# Shaping nanobody loops against a Hymenobacter immunity protein

A surface that mixes acidic side chains with exposed nonpolar ones poses an awkward problem: a binder has to cover the greasy parts without stranding charges away from water. The target here, an Immunity protein 63 domain-containing protein from Hymenobacter (possibly just one domain of it), presents such a surface. The binder is a 120-residue nanobody.

Target sequence: MESVMLVSERGDLLAHFQLLIQQKLSDTDVTIQIESGDFVTERGSRTRIYFRYDGSIEDVGWDEMELEFIRHYYSTEPHVYSLNYRGIEFVKEVLTLIANSSEYLIDNDCGTLLPGDEFVQKMQQNPTWYWFDDL

Starting nanobody: QVQLQESGGGLVQAGGSLRLSCAASGSIDISYAMGWYRQAPGKEREQVAGIVGGVVTYYADSVKGRFTISRDNDTVYLQMNSLKPEDTAVYYCAAQRLGGRRGGERPGYWGQGTQVTVSS

Predicted structure:
């Protein structure tokens, strides 16, 4: 299972993400299963994303350089969500749906941390970008 | 191999303007955090401005309203207006990747520096 971290000034986004996925991907093999306030979305039998609210940026394992950037990017205390995934193309599609905005920061855990709209733009301009090649 | 090359420094009278450029080579792309730092004689190096992607992330209080960082792909600029003798320093461009890296190092890169001298 691989991870993406999503940062926002809002701490109540899990239900919002569930609703967006249900509304925009409901005509596919996409399913949603609630787990103790978290949720899992799957497409078919081989791809899945586990969404978790992680709370504070202090608890995610970023070093001081990342933390300094995140603190300066936001004016109020930011909140972290983790997307633990199998299937890179599915998580790219979901990020394009839910996180294509400057209100988010996206960290793909492969050396790219960008505002959400810029992260999505990078994916669209580089459709063959395979994140693990950056490691 | 990443290399950073500053240009645009020089001697200028107080109240004048300079524009610094930082050309990046190699594998630098939009995912690198880039910035300008300066070091005056006898002082510690300080960050002047920073940019991640196309988003400005930092200005030192001493330069707010006078300096503007900007980026065009892998070239970063520092427009310096209303220069003061206190701005006299060697200015360095720097680049570093941000974001988690499983099992990898996070190398930072520095240019050689360009001298800015502001006469009164």

All structures here are generated by a model, and the effects on binding are predicted from those structures, not measured. Numbering runs sequentially along each chain, with no antibody scheme applied. Each round makes one change to the reference, the best design so far. The first reference is the starting nanobody, which the model cannot place on the target with confidence.

## 1. G99V

As a result of G99V, in the binder's CDR3, predicted affinity decreases. Valine adds a branched side chain and restricts a flexible backbone. Neither version docks convincingly, so no contact explains the drop.

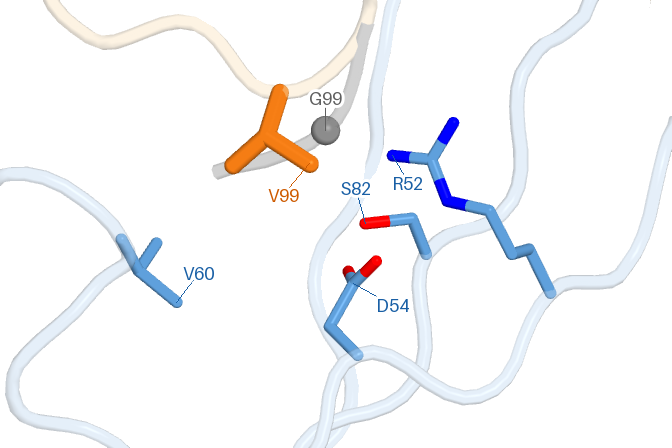
G99V near target R52, D54, V60 and S82, with the old binder overlaid on the new pose, the old side chain gray, the new one orange and target residues blue. Here and below, any dashes link polar atoms that lie close in one sampled model; the text counts only contacts that most of the models share.

## 2. I30S

The change modeled here is I30S, in CDR1, and it appears to leave binding about the same. A bulky nonpolar side chain becomes small and polar, but the pose remains uncertain and the reference stays.

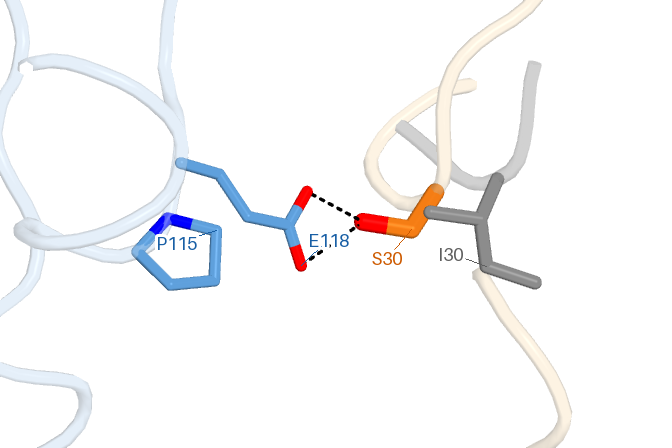
I30S, overlaid on the new pose, with target P115 and E118.

## 3. G99D

For G99D, the predicted binding verdict is unfavorable. Aspartate puts a negative charge in CDR3, which could be unwelcome on an acidic target, though there is no reliable pose to check this against.

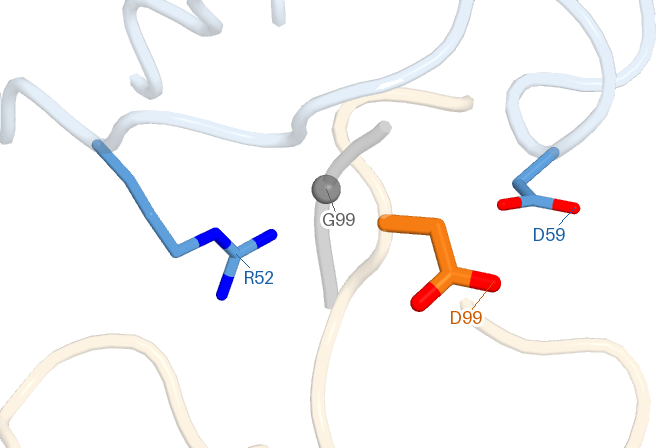
G99D, overlaid on the new pose, with target R52 and D59.

## 4. S31D

S31D counts as a loser for predicted binding. It replaces a neutral CDR1 hydroxyl with a carboxylate, which is costlier to take out of water. Placement is still too uncertain to assign it a partner.

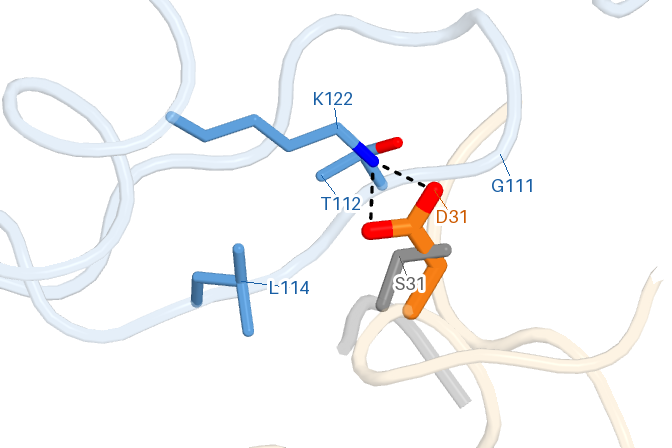
S31D with target G111, T112, L114 and K122.

## 5. V52K

With V52K, computed affinity falls. A compact nonpolar residue in CDR2 gives way to a long, positively charged one. No trustworthy pose emerges, so adding positive charge here is not enough to engage this acidic protein.

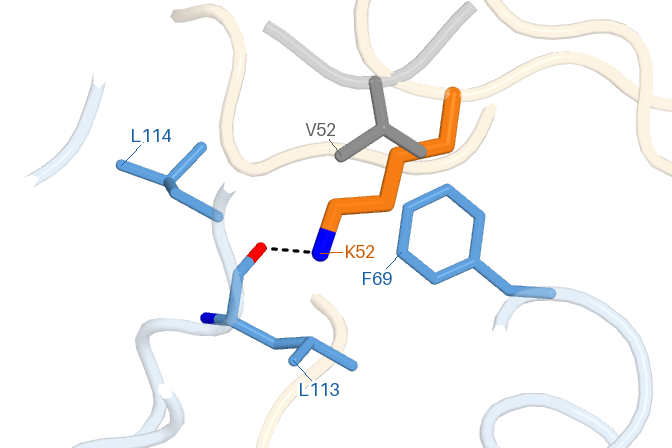
V52K with target F69, L113 and L114.

## 6. S31I

Modeling S31I suggests that it impairs binding, again with no dependable pose. Both a charged and a nonpolar replacement now trail serine, so its small size or its hydroxyl may matter in CDR1.

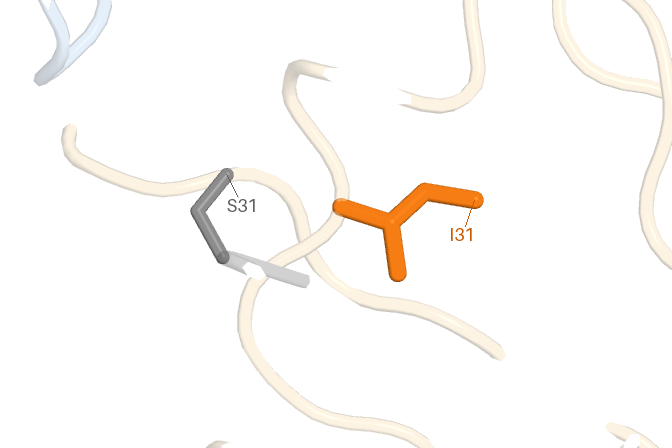
S31I, overlaid on the new pose, with no target residue close enough to draw.

## 7. R97Y

Looking at R97Y, the computed verdict on binding is unfavorable. CDR3 trades a positive charge and several hydrogen-bond donors for an aromatic ring. The complex stays too uncertain to show why this hurts.

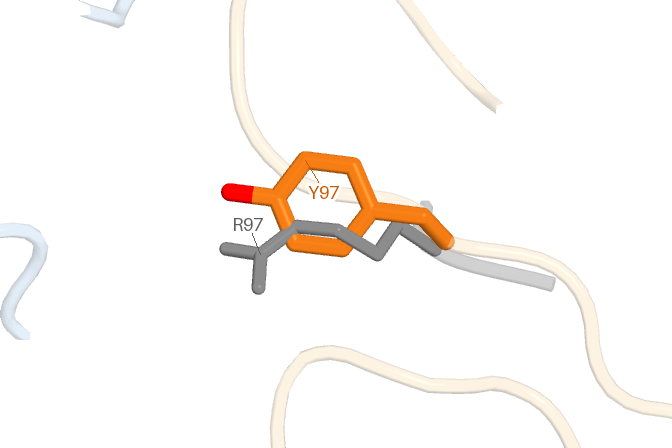
R97Y, overlaid on the new pose, with no target residue within drawing range.

## 8. G99N

We'd call G99N a loser for modeled binding. Asparagine is roughly aspartate's size but neutral, so charge alone cannot account for the results at this CDR3 position. Docking remains unresolved.

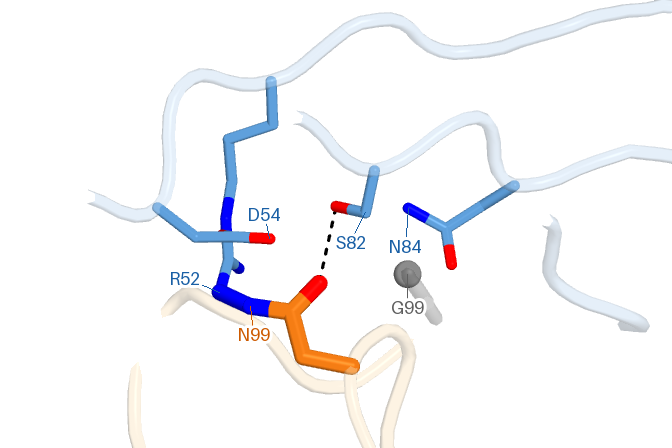
G99N, overlaid on the new pose, with target R52, D54, S82 and N84.

## 9. R101S

As a result of R101S, expected affinity decreases. CDR3 gives up both reach and a positive charge. Either could be useful against this target, but without a settled pose the cause is open.

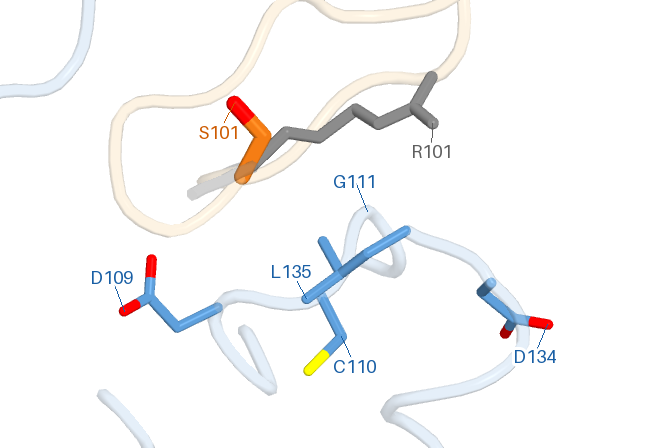
R101S with target D109, C110, G111, D134 and L135.

## 10. G100S

In the model, G100S appears to leave binding essentially unaffected. This spot in CDR3 seems to tolerate a small polar side chain, although the nanobody is still not confidently placed. The change is not kept.

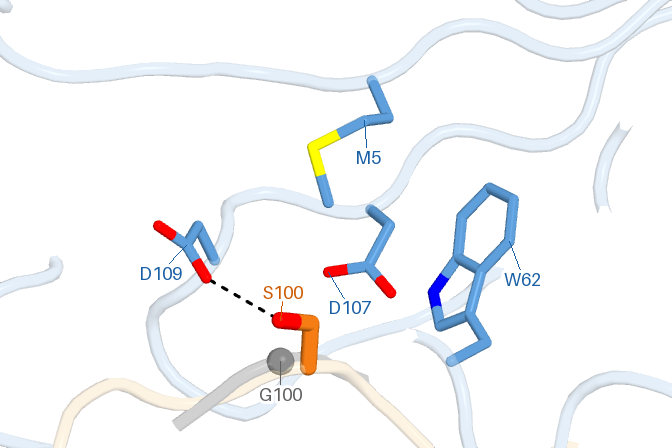
G100S with target M5, W62, D107 and D109.

## 11. I30Y

The predicted verdict on I30Y is unfavorable for binding. Serine was tolerated at this CDR1 position and the larger tyrosine is not, which hints at a size limit. There are no reliable contacts to confirm one.

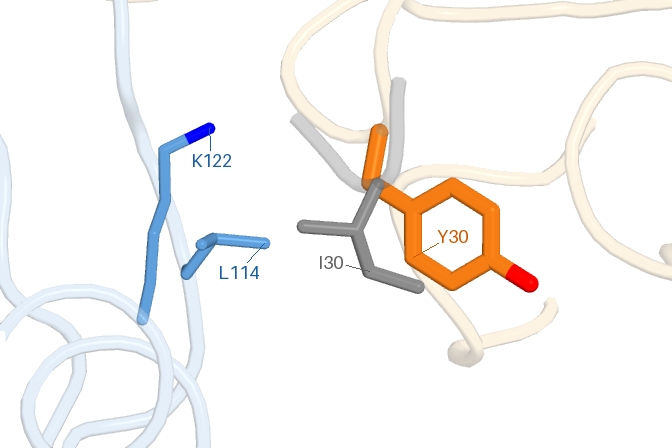
I30Y with target L114 and K122.

## 12. G100P

G100P comes out a loser for predicted binding, and the pose is still undetermined. Proline constrains the backbone and removes its amide hydrogen. Since serine was acceptable, CDR3 may need flexibility or that hydrogen here.

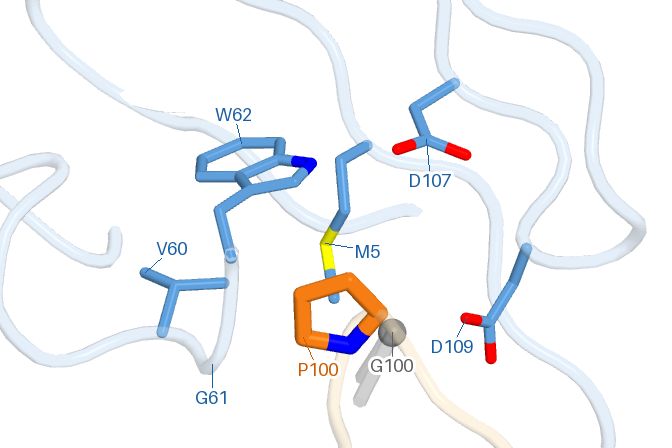
G100P, overlaid on the new pose, with target M5, V60, G61, W62, D107 and D109.

## 13. G99W

Following G99W, modeled affinity drops, with no convincing docking to interpret. Valine, aspartate, asparagine and tryptophan differ widely, yet all trail glycine. The loop plausibly needs glycine's backbone freedom, or has no room for a side chain here.

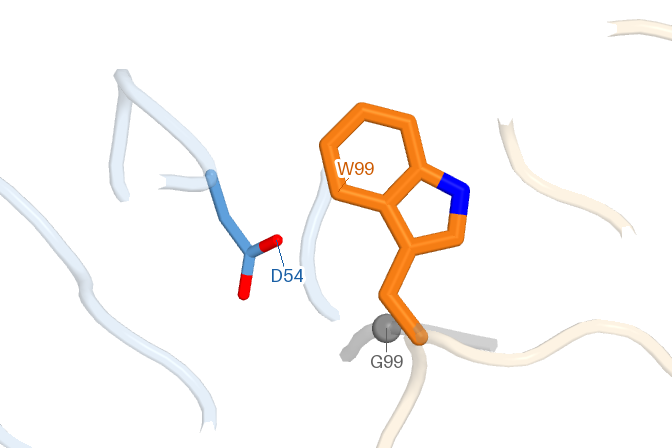
G99W, overlaid on the new pose, with target D54.

## 14. L98F

What is modeled in this case is L98F, in CDR3, and it appears to enhance binding greatly. With leucine there was no credible pose; with phenylalanine the nanobody docks. F98 rests against the target's helical residues M65, E66 and F69 and against L113 on a strand. Its backbone also hydrogen-bonds to the backbone of target T112 and L113.

Both side chains are nonpolar, so the gain probably comes from shape: a broad, flat ring may fill this largely hydrophobic patch better than a branched chain. The L98F design becomes the reference.

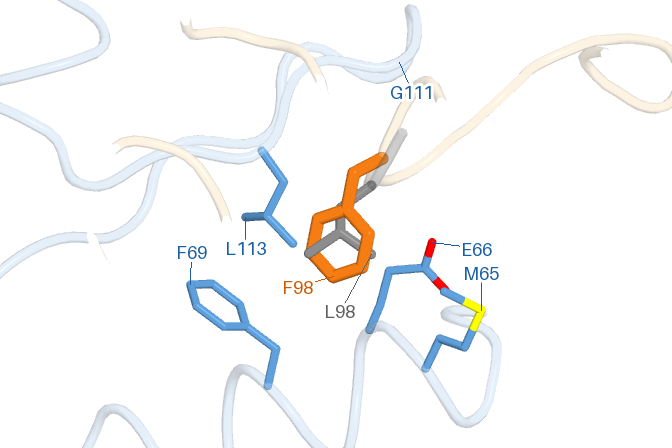
L98F with target M65, E66, F69, G111 and L113.

## 15. R102S

For R102S, also in CDR3, the predicted binding verdict is favorable. R102 formed a salt bridge with target E2, whereas S102 makes a backbone-to-backbone hydrogen bond with target G61, in a loop. Over in CDR2, binder V55 gains contact with target P115.

An exposed salt bridge is often worth little, because water competes for both charges. The shorter side chain may let the binder settle more comfortably. R102S joins L98F in the reference.

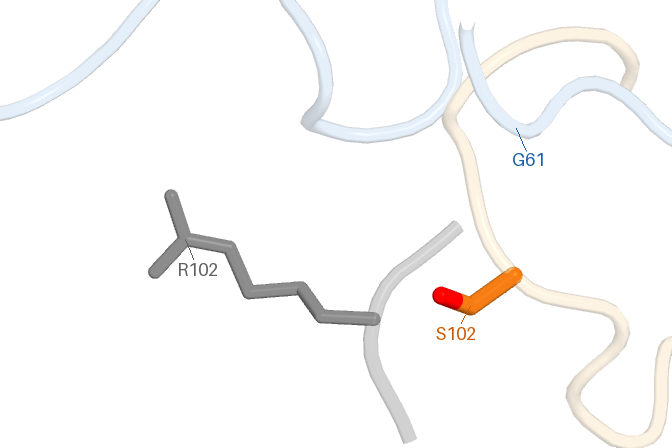
R102S, overlaid on the new pose, with target G61.

## 16. I30S

On this reference, we'd call I30S a winner for predicted binding. The CDR1 residue itself does little: isoleucine grazed target L114 and E118, and serine grazes L114 and K122.

The larger differences lie elsewhere. The backbone of binder V56 now hydrogen-bonds to target H72, binder T57 lies against the same histidine, and binder Q96 meets target M65. In exchange, binder S31 loses its hydrogen bond to target K122, and binder R97 loses both a hydrogen bond to the target's G111 backbone and its packing against D134.

Removing bulk at the edge seems to let the nanobody shift toward the target helix bearing M65 and H72. The same change was neutral in round 2, perhaps because there was no stable pose to refine. I30S is carried forward.

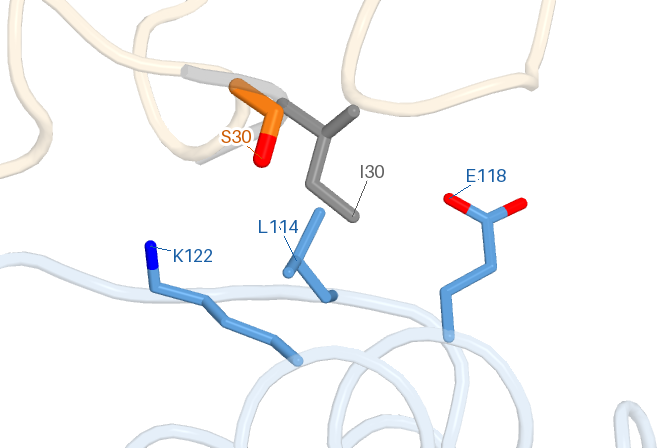
I30S with target L114, E118 and K122.

## 17. S102R

As a result of S102R, which restores the original CDR3 arginine, predicted affinity decreases sharply. S102 only brushed target G61 in the reference. R102 recovers its salt bridge with target E2 and leans on D109, F132 and L135. Binder R97 gains packing and a salt bridge with target D134, and F98 regains a backbone hydrogen bond with target L113.

CDR2 pays for this: V52 loses contact with target F69, and V56 and T57 lose their hold on target H72. The arginine likely draws the binder into a position that weakens this grip on the helix, and the added salt bridges do not compensate. As in round 15, serine is preferred, and the reference stays.

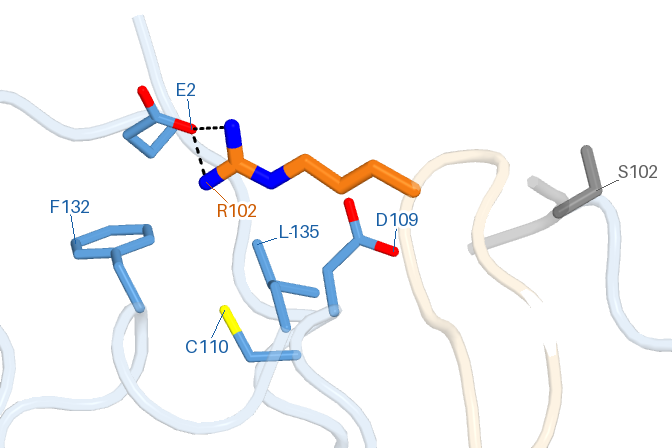
S102R, overlaid on the new pose, with target E2, D109, C110, F132 and L135.

## The resulting design

The best design is that of round 16, carrying I30S, L98F and R102S. It has a confident modeled interface and is predicted to bind far better than the start.

Final nanobody: QVQLQESGGGLVQAGGSLRLSCAASGSIDSSYAMGWYRQAPGKEREQVAGIVGGVVTYYADSVKGRFTISRDNDTVYLQMNSLKPEDTAVYYCAAQRFGGRSGGERPGYWGQGTQVTVSS

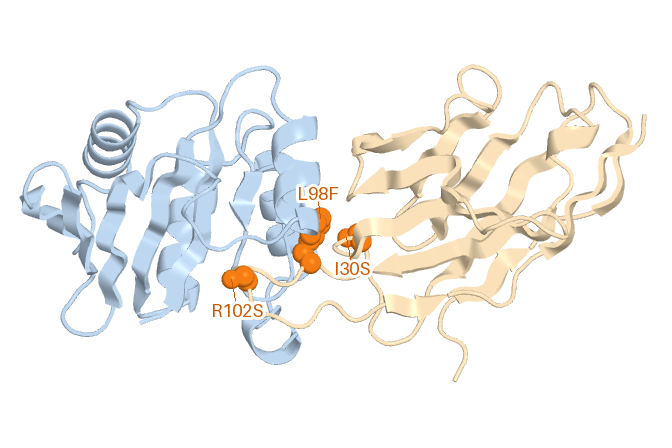
The whole final complex, with the target pale blue, the binder pale orange and the side chains that differ from the start as orange spheres.

## What this target wants

The predictions favor an aromatic anchor at binder position 98, against target M65, E66, F69 and L113. CDR2 extends that cover with compact side chains: V52, V55 and T57 all touch target F69, V55 also reaches Y73 and P115, and V56 and T57 engage H72.

Polar contacts surround this core. Binder R106 forms salt bridges with target D63 and E66, and binder D29 with target K122, though neither was varied. Binder R97 hydrogen-bonds to the target's D134 backbone, while binder R101 hydrogen-bonds to target S3 and lies along M5, V60 and G61.

The predictions also favor small residues in the binder loops: serine at 30, 31 and 102, glycine at 99, and glycine or serine at 100. They weigh against replacing G99, R97 or R101, and against tyrosine at 30, lysine at 52 or proline at 100, although those tests all lacked a confident pose. The clearest thing to avoid is arginine at 102, whose salt bridge appears to come at the expense of CDR2's contact with the target helix.